# Varying a nanobody against a ketosteroid isomerase homolog

The starting design is a 125-residue nanobody with no reliably predicted position on its target, a ketosteroid isomerase homolog from Mesorhizobium. All structures and outcomes here are computed rather than measured, and real binding may differ.

Target sequence: MSSFAEFMERREAAAEAYVRGRSDKVEAMASETEPSTFFGPDGKVLAGRSAIVASYQAGASRFGSDGESRLDVMQSAEGGDIAYWCGIQRAIVEMDGKAVPMNLRVTELFRREDGDWRLVHRHADFLRE

Starting design: EVQLVESGGGLVQPGGSLRLSCAASGFTFSDAEMSWVRQAPGKGLEWIGRILSSGRTKYNPSLKSLVTISRDNSKNTLYLQMNSLRAEDTATYYCAKRKYGFLSDDKGIGGLAYWGQGTTVTVSS

Backbone model:
Amino acid sequence: MSSFAEFMERREAAAEAYVRGRSDKVEAMASETEPSTFFGPDGKVLAGRSAIVASYQAGASRFGSDGESRLDVMQSAEGGDIAYWCGIQRAIVEMDGKAVPMNLRVTELFRREDGDWRLVHRHADFLRE
Amino acid sequence: EVQLVESGGGLVQPGGSLRLSCAASGFTFSDAEMSWVRQAPGKGLEWIGRILSSGRTKYNPSLKSLVTISRDNSKNTLYLQMNSLRAEDTATYYCAKRKYGFLSDDKGIGGLAYWGQGTTVTVSS
């Protein structure tokens, strides 16, 4: 059983892979139980594993391989089978051969499922600078 | 449980080069962001740079031309290549690892919770 701090390393590696066009790691972290929800920076609500996985796949397909992402954690805590972090995801994505900054304010909630952490809620919006 | 052991320090002539190593254990190295920090005698800690799990690096702008950070995930080893060394580069050099759940800054030492013992580099004629 990994600690939440150890899981967050995997979460950051998954985010790095995602912005470089690979969605397999973020898909593996999605909750297998309902409800699960994503509030994206486009202002839309996704509910349920199928919609969330499809959104990951569609998003990753738009990114080239030269992006980067880092999670600047401002708060996190773990209690029982629930954990969360919030902070800033600082990313650069490659779209149509161009580097595009994508800095997000992010809150994610996780539930322990089958001995590991799974993402049950993500809320992200654009950081104004 | 997290262990970081630096090596490769020593005496080097001005203008010389040196590669430091950091052997890591107790965590999944290939998933981790890793950092280098140094401390000159009588001075505070100075962040050198960090390398993401992907291999992407970011450096302290004042040191960017002097250093290269790399990693070998198959050997669980982090490296710091230093070139054109000057007397002011005399310092103890530390590798460090982030612990999530602490505030961290992509330009500094905030959130670095695990540190090696350091390896000393002396630049002197």

Numbering runs sequentially along each chain. Every replacement is made in the parent, meaning the best nanobody so far.

## R56H and F102A

Q: Do R56H and F102A help or harm predicted binding?

A: They help greatly. The nanobody now settles into place, with H56 in CDR2 against target R20 and A102 in CDR3 grazing target L71 and D72. Smaller side chains may relieve crowding or charge repulsion, though neither replacement can be credited alone. This design becomes the parent.

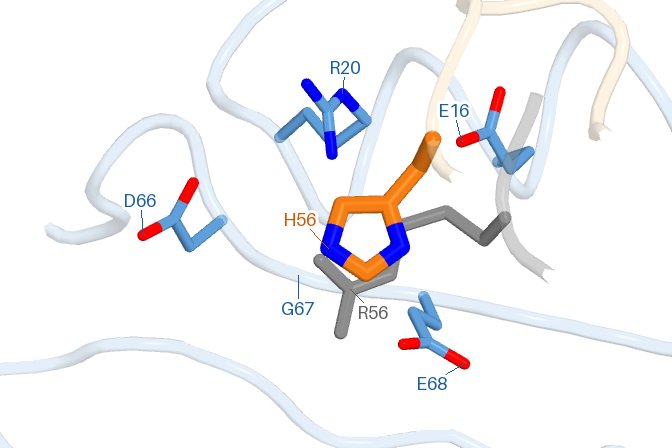
R56H, with the old side chain gray, the new one orange, and target residues including R20 and D66 blue. Throughout, dashed lines are the polar contacts of just the one model drawn; the text goes by what most predictions agree on, which may be fewer bonds.

## S104T

Q: Would S104T give a better predicted binder?

A: No, a roughly equivalent one. Both residues hydrogen-bond to target D72 through backbone and side chain, so threonine's extra methyl group seems to add little. The parent keeps serine.

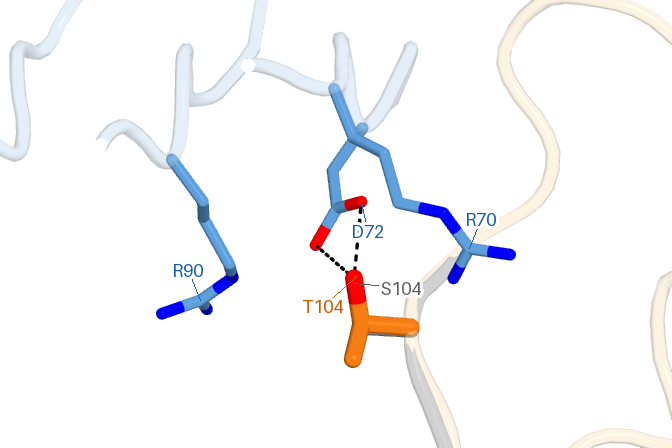
S104T beside target R70, D72 and R90.

## K97R

Q: Does K97R enhance modelled binding?

A: No, it reduces it sharply. In the parent, K97 of CDR3 forms a salt bridge with target E9, but the arginine design cannot be placed reliably. The charge is unchanged, so arginine's larger head group may fit poorly. Lysine stays.

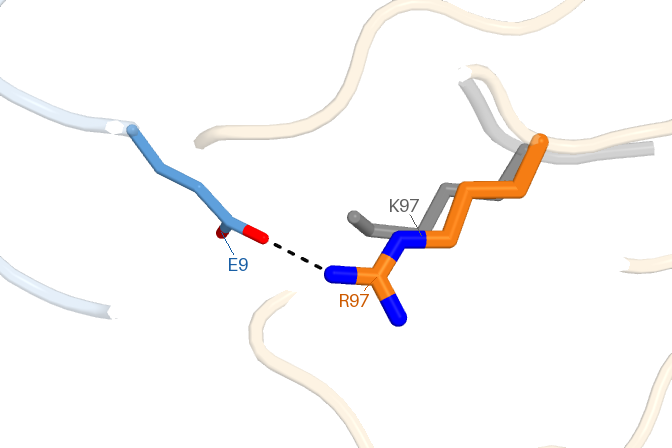
K97R beside target E9.

## D31Q and A32V

Q: Suppose D31Q and A32V are introduced. Is binding predicted to drop?

A: Yes, it is. In CDR1, D31 rests against target E9, R10 and A13, whereas glutamine keeps only R10. V32 presses closer to target E9, and binder H56 gains a hydrogen bond to target R20, but binder S54 loses its packing there. The gains apparently fall short of the losses, and the parent stands.

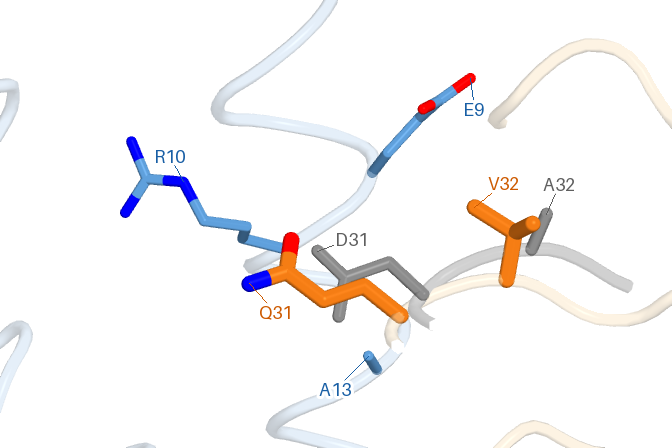
D31Q and A32V with target E9, R10 and A13.

## E33M and L103I

Q: With E33M and L103I, does the nanobody hold on as well as before?

A: No, its predicted hold is far weaker. Methionine still touches target R70 but cannot form the salt bridge that E33 makes. I103 lies against target D72 as leucine does, while binder D31 and S54 lose packing. The missing charge is a plausible cause, though it is not tested alone. Neither replacement is kept.

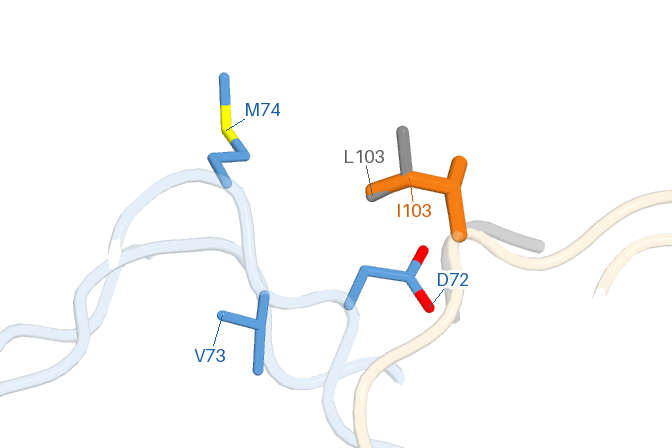
L103I near target D72, V73 and M74.

## R50Q and S54K

Q: Do R50Q and S54K help or harm?

A: They harm predicted binding badly. In the parent, R50 pairs with target E68, while S54 hydrogen-bonds to target E16 and touches R20. The new design finds no dependable placement, perhaps because glutamine gives up a salt bridge and lysine brings positive charge toward target R20. The parent is unchanged.

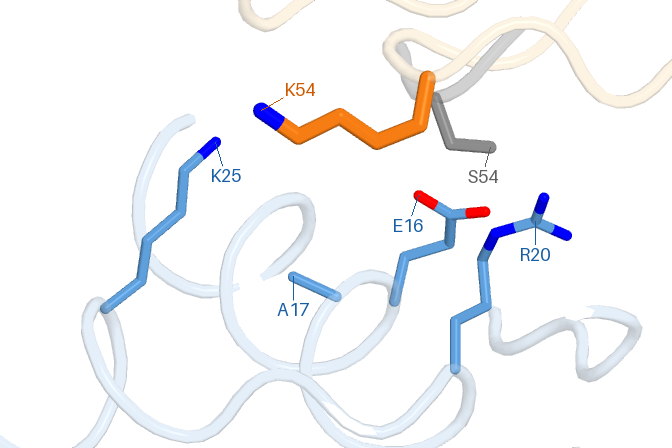
S54K laid onto the parent's pose, with target E16, A17, R20 and K25.

## E33Y and Y100F

Q: Would E33Y with Y100F make a better binder?

A: No, a far worse one is predicted, with an uncertain position. E33Y removes the acidic partner of target R70. Y100F takes the hydroxyl from a ring that lies across target A5, M8 and E9. Either loss could matter, and both replacements are dropped.

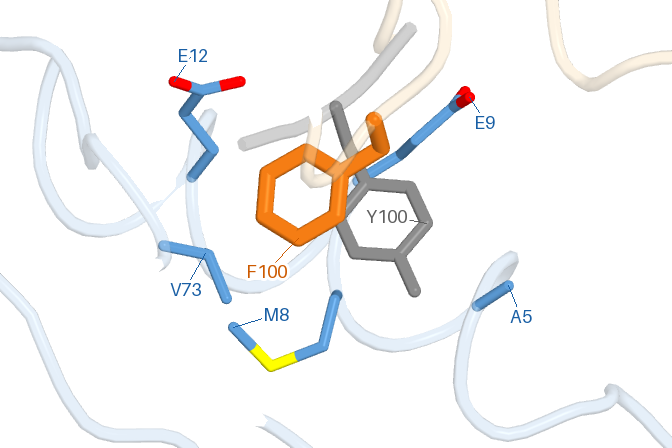
Y100F with target residues including A5, M8 and E9.

## R98L and Y100D

Q: Do R98L and Y100D enhance binding?

A: No, computed binding falls steeply, and no clear docking remains. The parent's R98 forms a salt bridge with target E12, hydrogen-bonds to the backbone of target L71, and lies against target R70 despite their like charges. Leucine cannot supply those polar bonds, while D100 puts an acid near target E9 in place of a ring. The parent carries on.

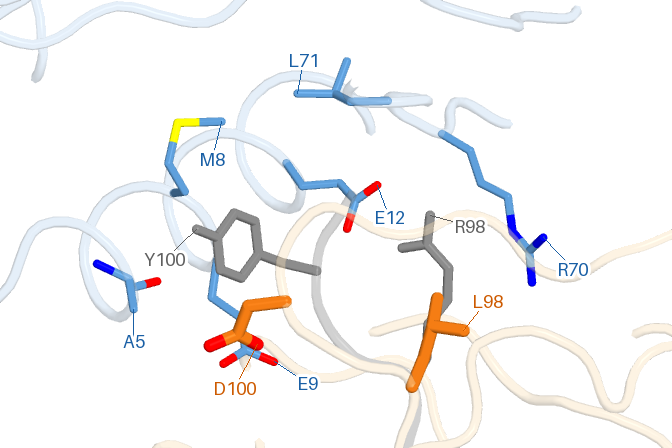
R98L and Y100D laid onto the parent's pose, with target residues including M8, E9, E12 and R70.

## S54Y and R98S

Q: Assume S54Y and R98S are made. Is binding expected to drop?

A: Yes, by a wide margin, and the placement becomes doubtful. Serine at 98 lacks the charge and probably the reach to link target E12 and L71. Tyrosine may also crowd the spot where S54 meets target E16 and R20. Neither goes forward.

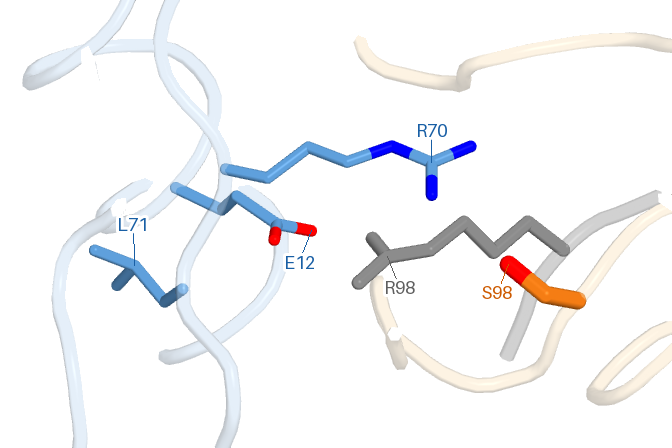
R98S laid onto the parent's pose, with target E12, R70 and L71.

## R98K

Q: Does the R98K design hold the target as well as the parent?

A: No, it is predicted to hold far less well, with no settled position. Positive charge alone is evidently insufficient. Arginine's branched tip can engage target E12 and the L71 backbone together, which lysine's single amino group probably cannot. Arginine stays.

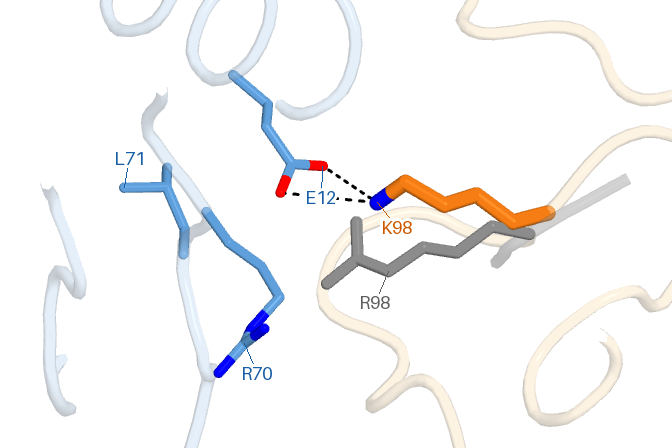
R98K beside target E12, R70 and L71.

## L52R and G101A

Q: Is pairing L52R with G101A helpful or harmful?

A: Very harmful to predicted binding. The parent's L52 sits against target E16 and E68, and its G101 makes a backbone-to-backbone hydrogen bond with target V73. Added bulk at either site might disturb this close approach, but the complex is too uncertain to tell. The parent remains.

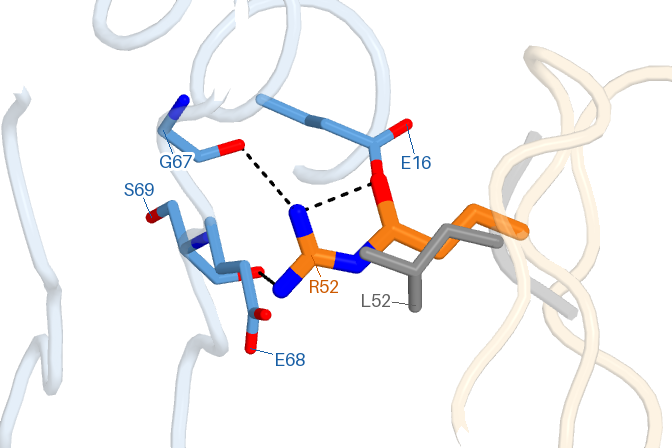
L52R with target E16, G67, E68 and S69.

## A102K and S104A

Q: Would ordering A102K with S104A get me a better binder?

A: No, the prediction is a much poorer one, without a trustworthy fit. Alanine at 104 lacks the hydroxyl that bonds to target D72, and lysine is much longer than the A102 that skims target L71 and D72. Their effects cannot be separated, and neither is retained.

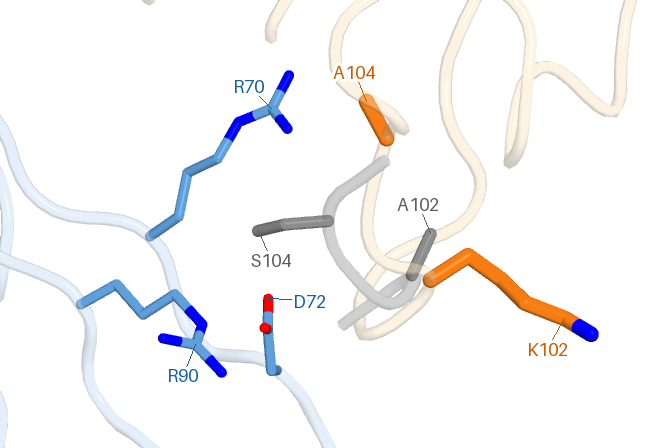
S104A and A102K laid onto the parent's pose, with target R70, D72 and R90.

## R98M

Q: Does R98M strengthen modelled binding?

A: No, it weakens it greatly, leaving the docking unresolved. Methionine offers length but cannot reproduce the bonds to target E12 and L71. Together with R98K, this suggests that the site needs both arginine's charge and its shape. The parent keeps R98.

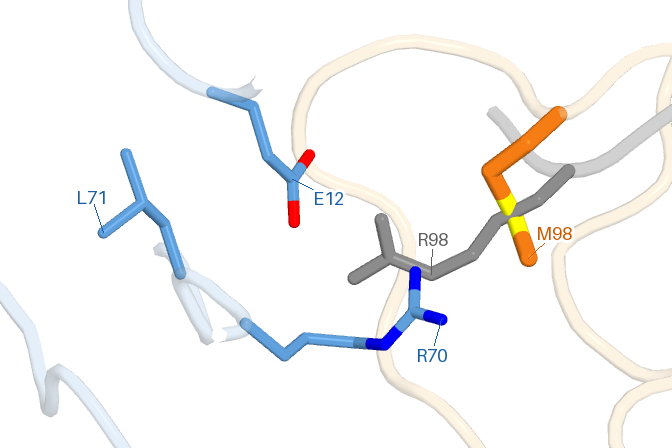
R98M beside target E12, R70 and L71.

## L52R and A102H

Q: If L52R and A102H are introduced, is binding predicted to fall?

A: Yes, it falls. R52 gains a salt bridge with target E16 and a hydrogen bond to the target's S69 backbone, while H102 makes no lasting contact. Elsewhere, binder K58 loses its salt bridge to target E68, binder R98 its packing on target R70, and binder G101 its bond to target V73. The local gain seems to cost the wider fit, so the parent stands.

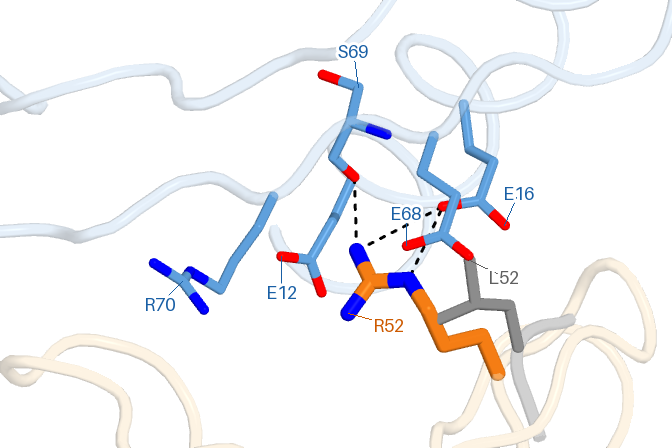
L52R with target residues including E16, E68 and S69.

## L52S

Q: Does the L52S design hold on as well as before?

A: Yes, and it is predicted to hold far better. Serine stays against target E16 and adds a hydrogen bond to it. Binder R50 now touches target R70, binder H56 reaches target D66, and binder S54 trades packing on target R20 for a backbone hydrogen bond, although binder D31 loses target A13. A small polar residue probably lets CDR2 nestle into this charged surface. This design becomes the parent.

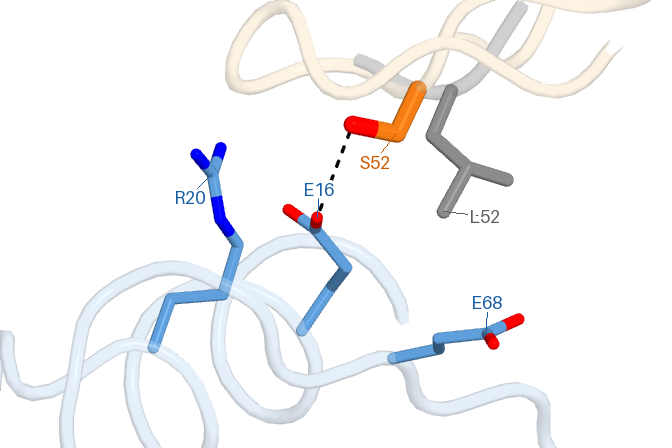
L52S with target E16, R20 and E68.

## R50I

Q: Does R50I help or harm predicted binding?

A: It harms it severely. Isoleucine loses the salt bridge to target E68 and only brushes target R70. Binder H56 gains a hydrogen bond to target R20 but leaves D66, and binder S54 and Y100 also lose contacts. The salt bridge apparently outweighs any repulsion between binder R50 and target R70. Arginine stays.

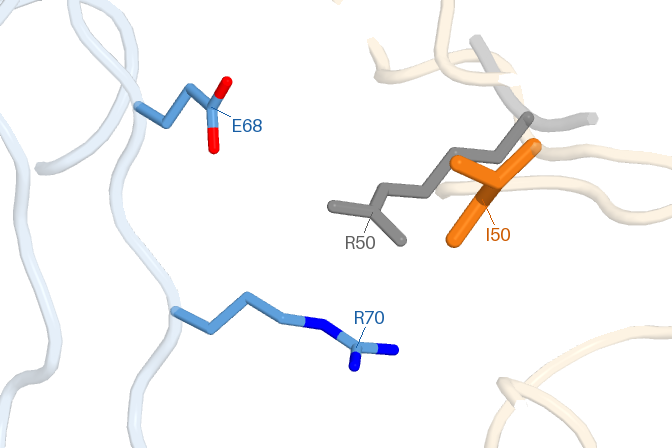
R50I beside target E68 and R70.

## What the target wants

The best design carries L52S, R56H and F102A. It ranks far above the start, and its predicted interface is moderately confident.

Final design: EVQLVESGGGLVQPGGSLRLSCAASGFTFSDAEMSWVRQAPGKGLEWIGRISSSGHTKYNPSLKSLVTISRDNSKNTLYLQMNSLRAEDTATYYCAKRKYGALSDDKGIGGLAYWGQGTTVTVSS

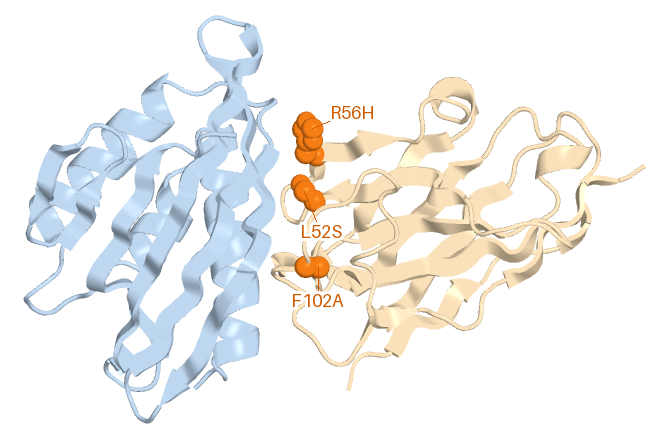
The whole final complex, with the target pale blue, the binder pale orange and side chains that differ from the start as orange spheres.

The predictions favor matched charges across the target's helices and strands. Binder K97 and R98 pair with target E9 and E12, binder R50 and K58 with target E68, and binder E33 with target R70. Single replacements support R50, K97 and R98 most directly, and even exchanging lysine and arginine fares badly at 97 and 98.

Around these, the predictions favor small polar residues at binder 52 and 54 facing target E16, histidine at 56 against target R20, and serine or threonine at 104 for target D72. Binder Y100 covers the helix near target M8, G101 meets the target backbone, and A102 stays small, though evidence for these comes only from paired replacements. The changes to avoid are those that remove salt bridges or add bulk at binder 52, 54, 101 or 102.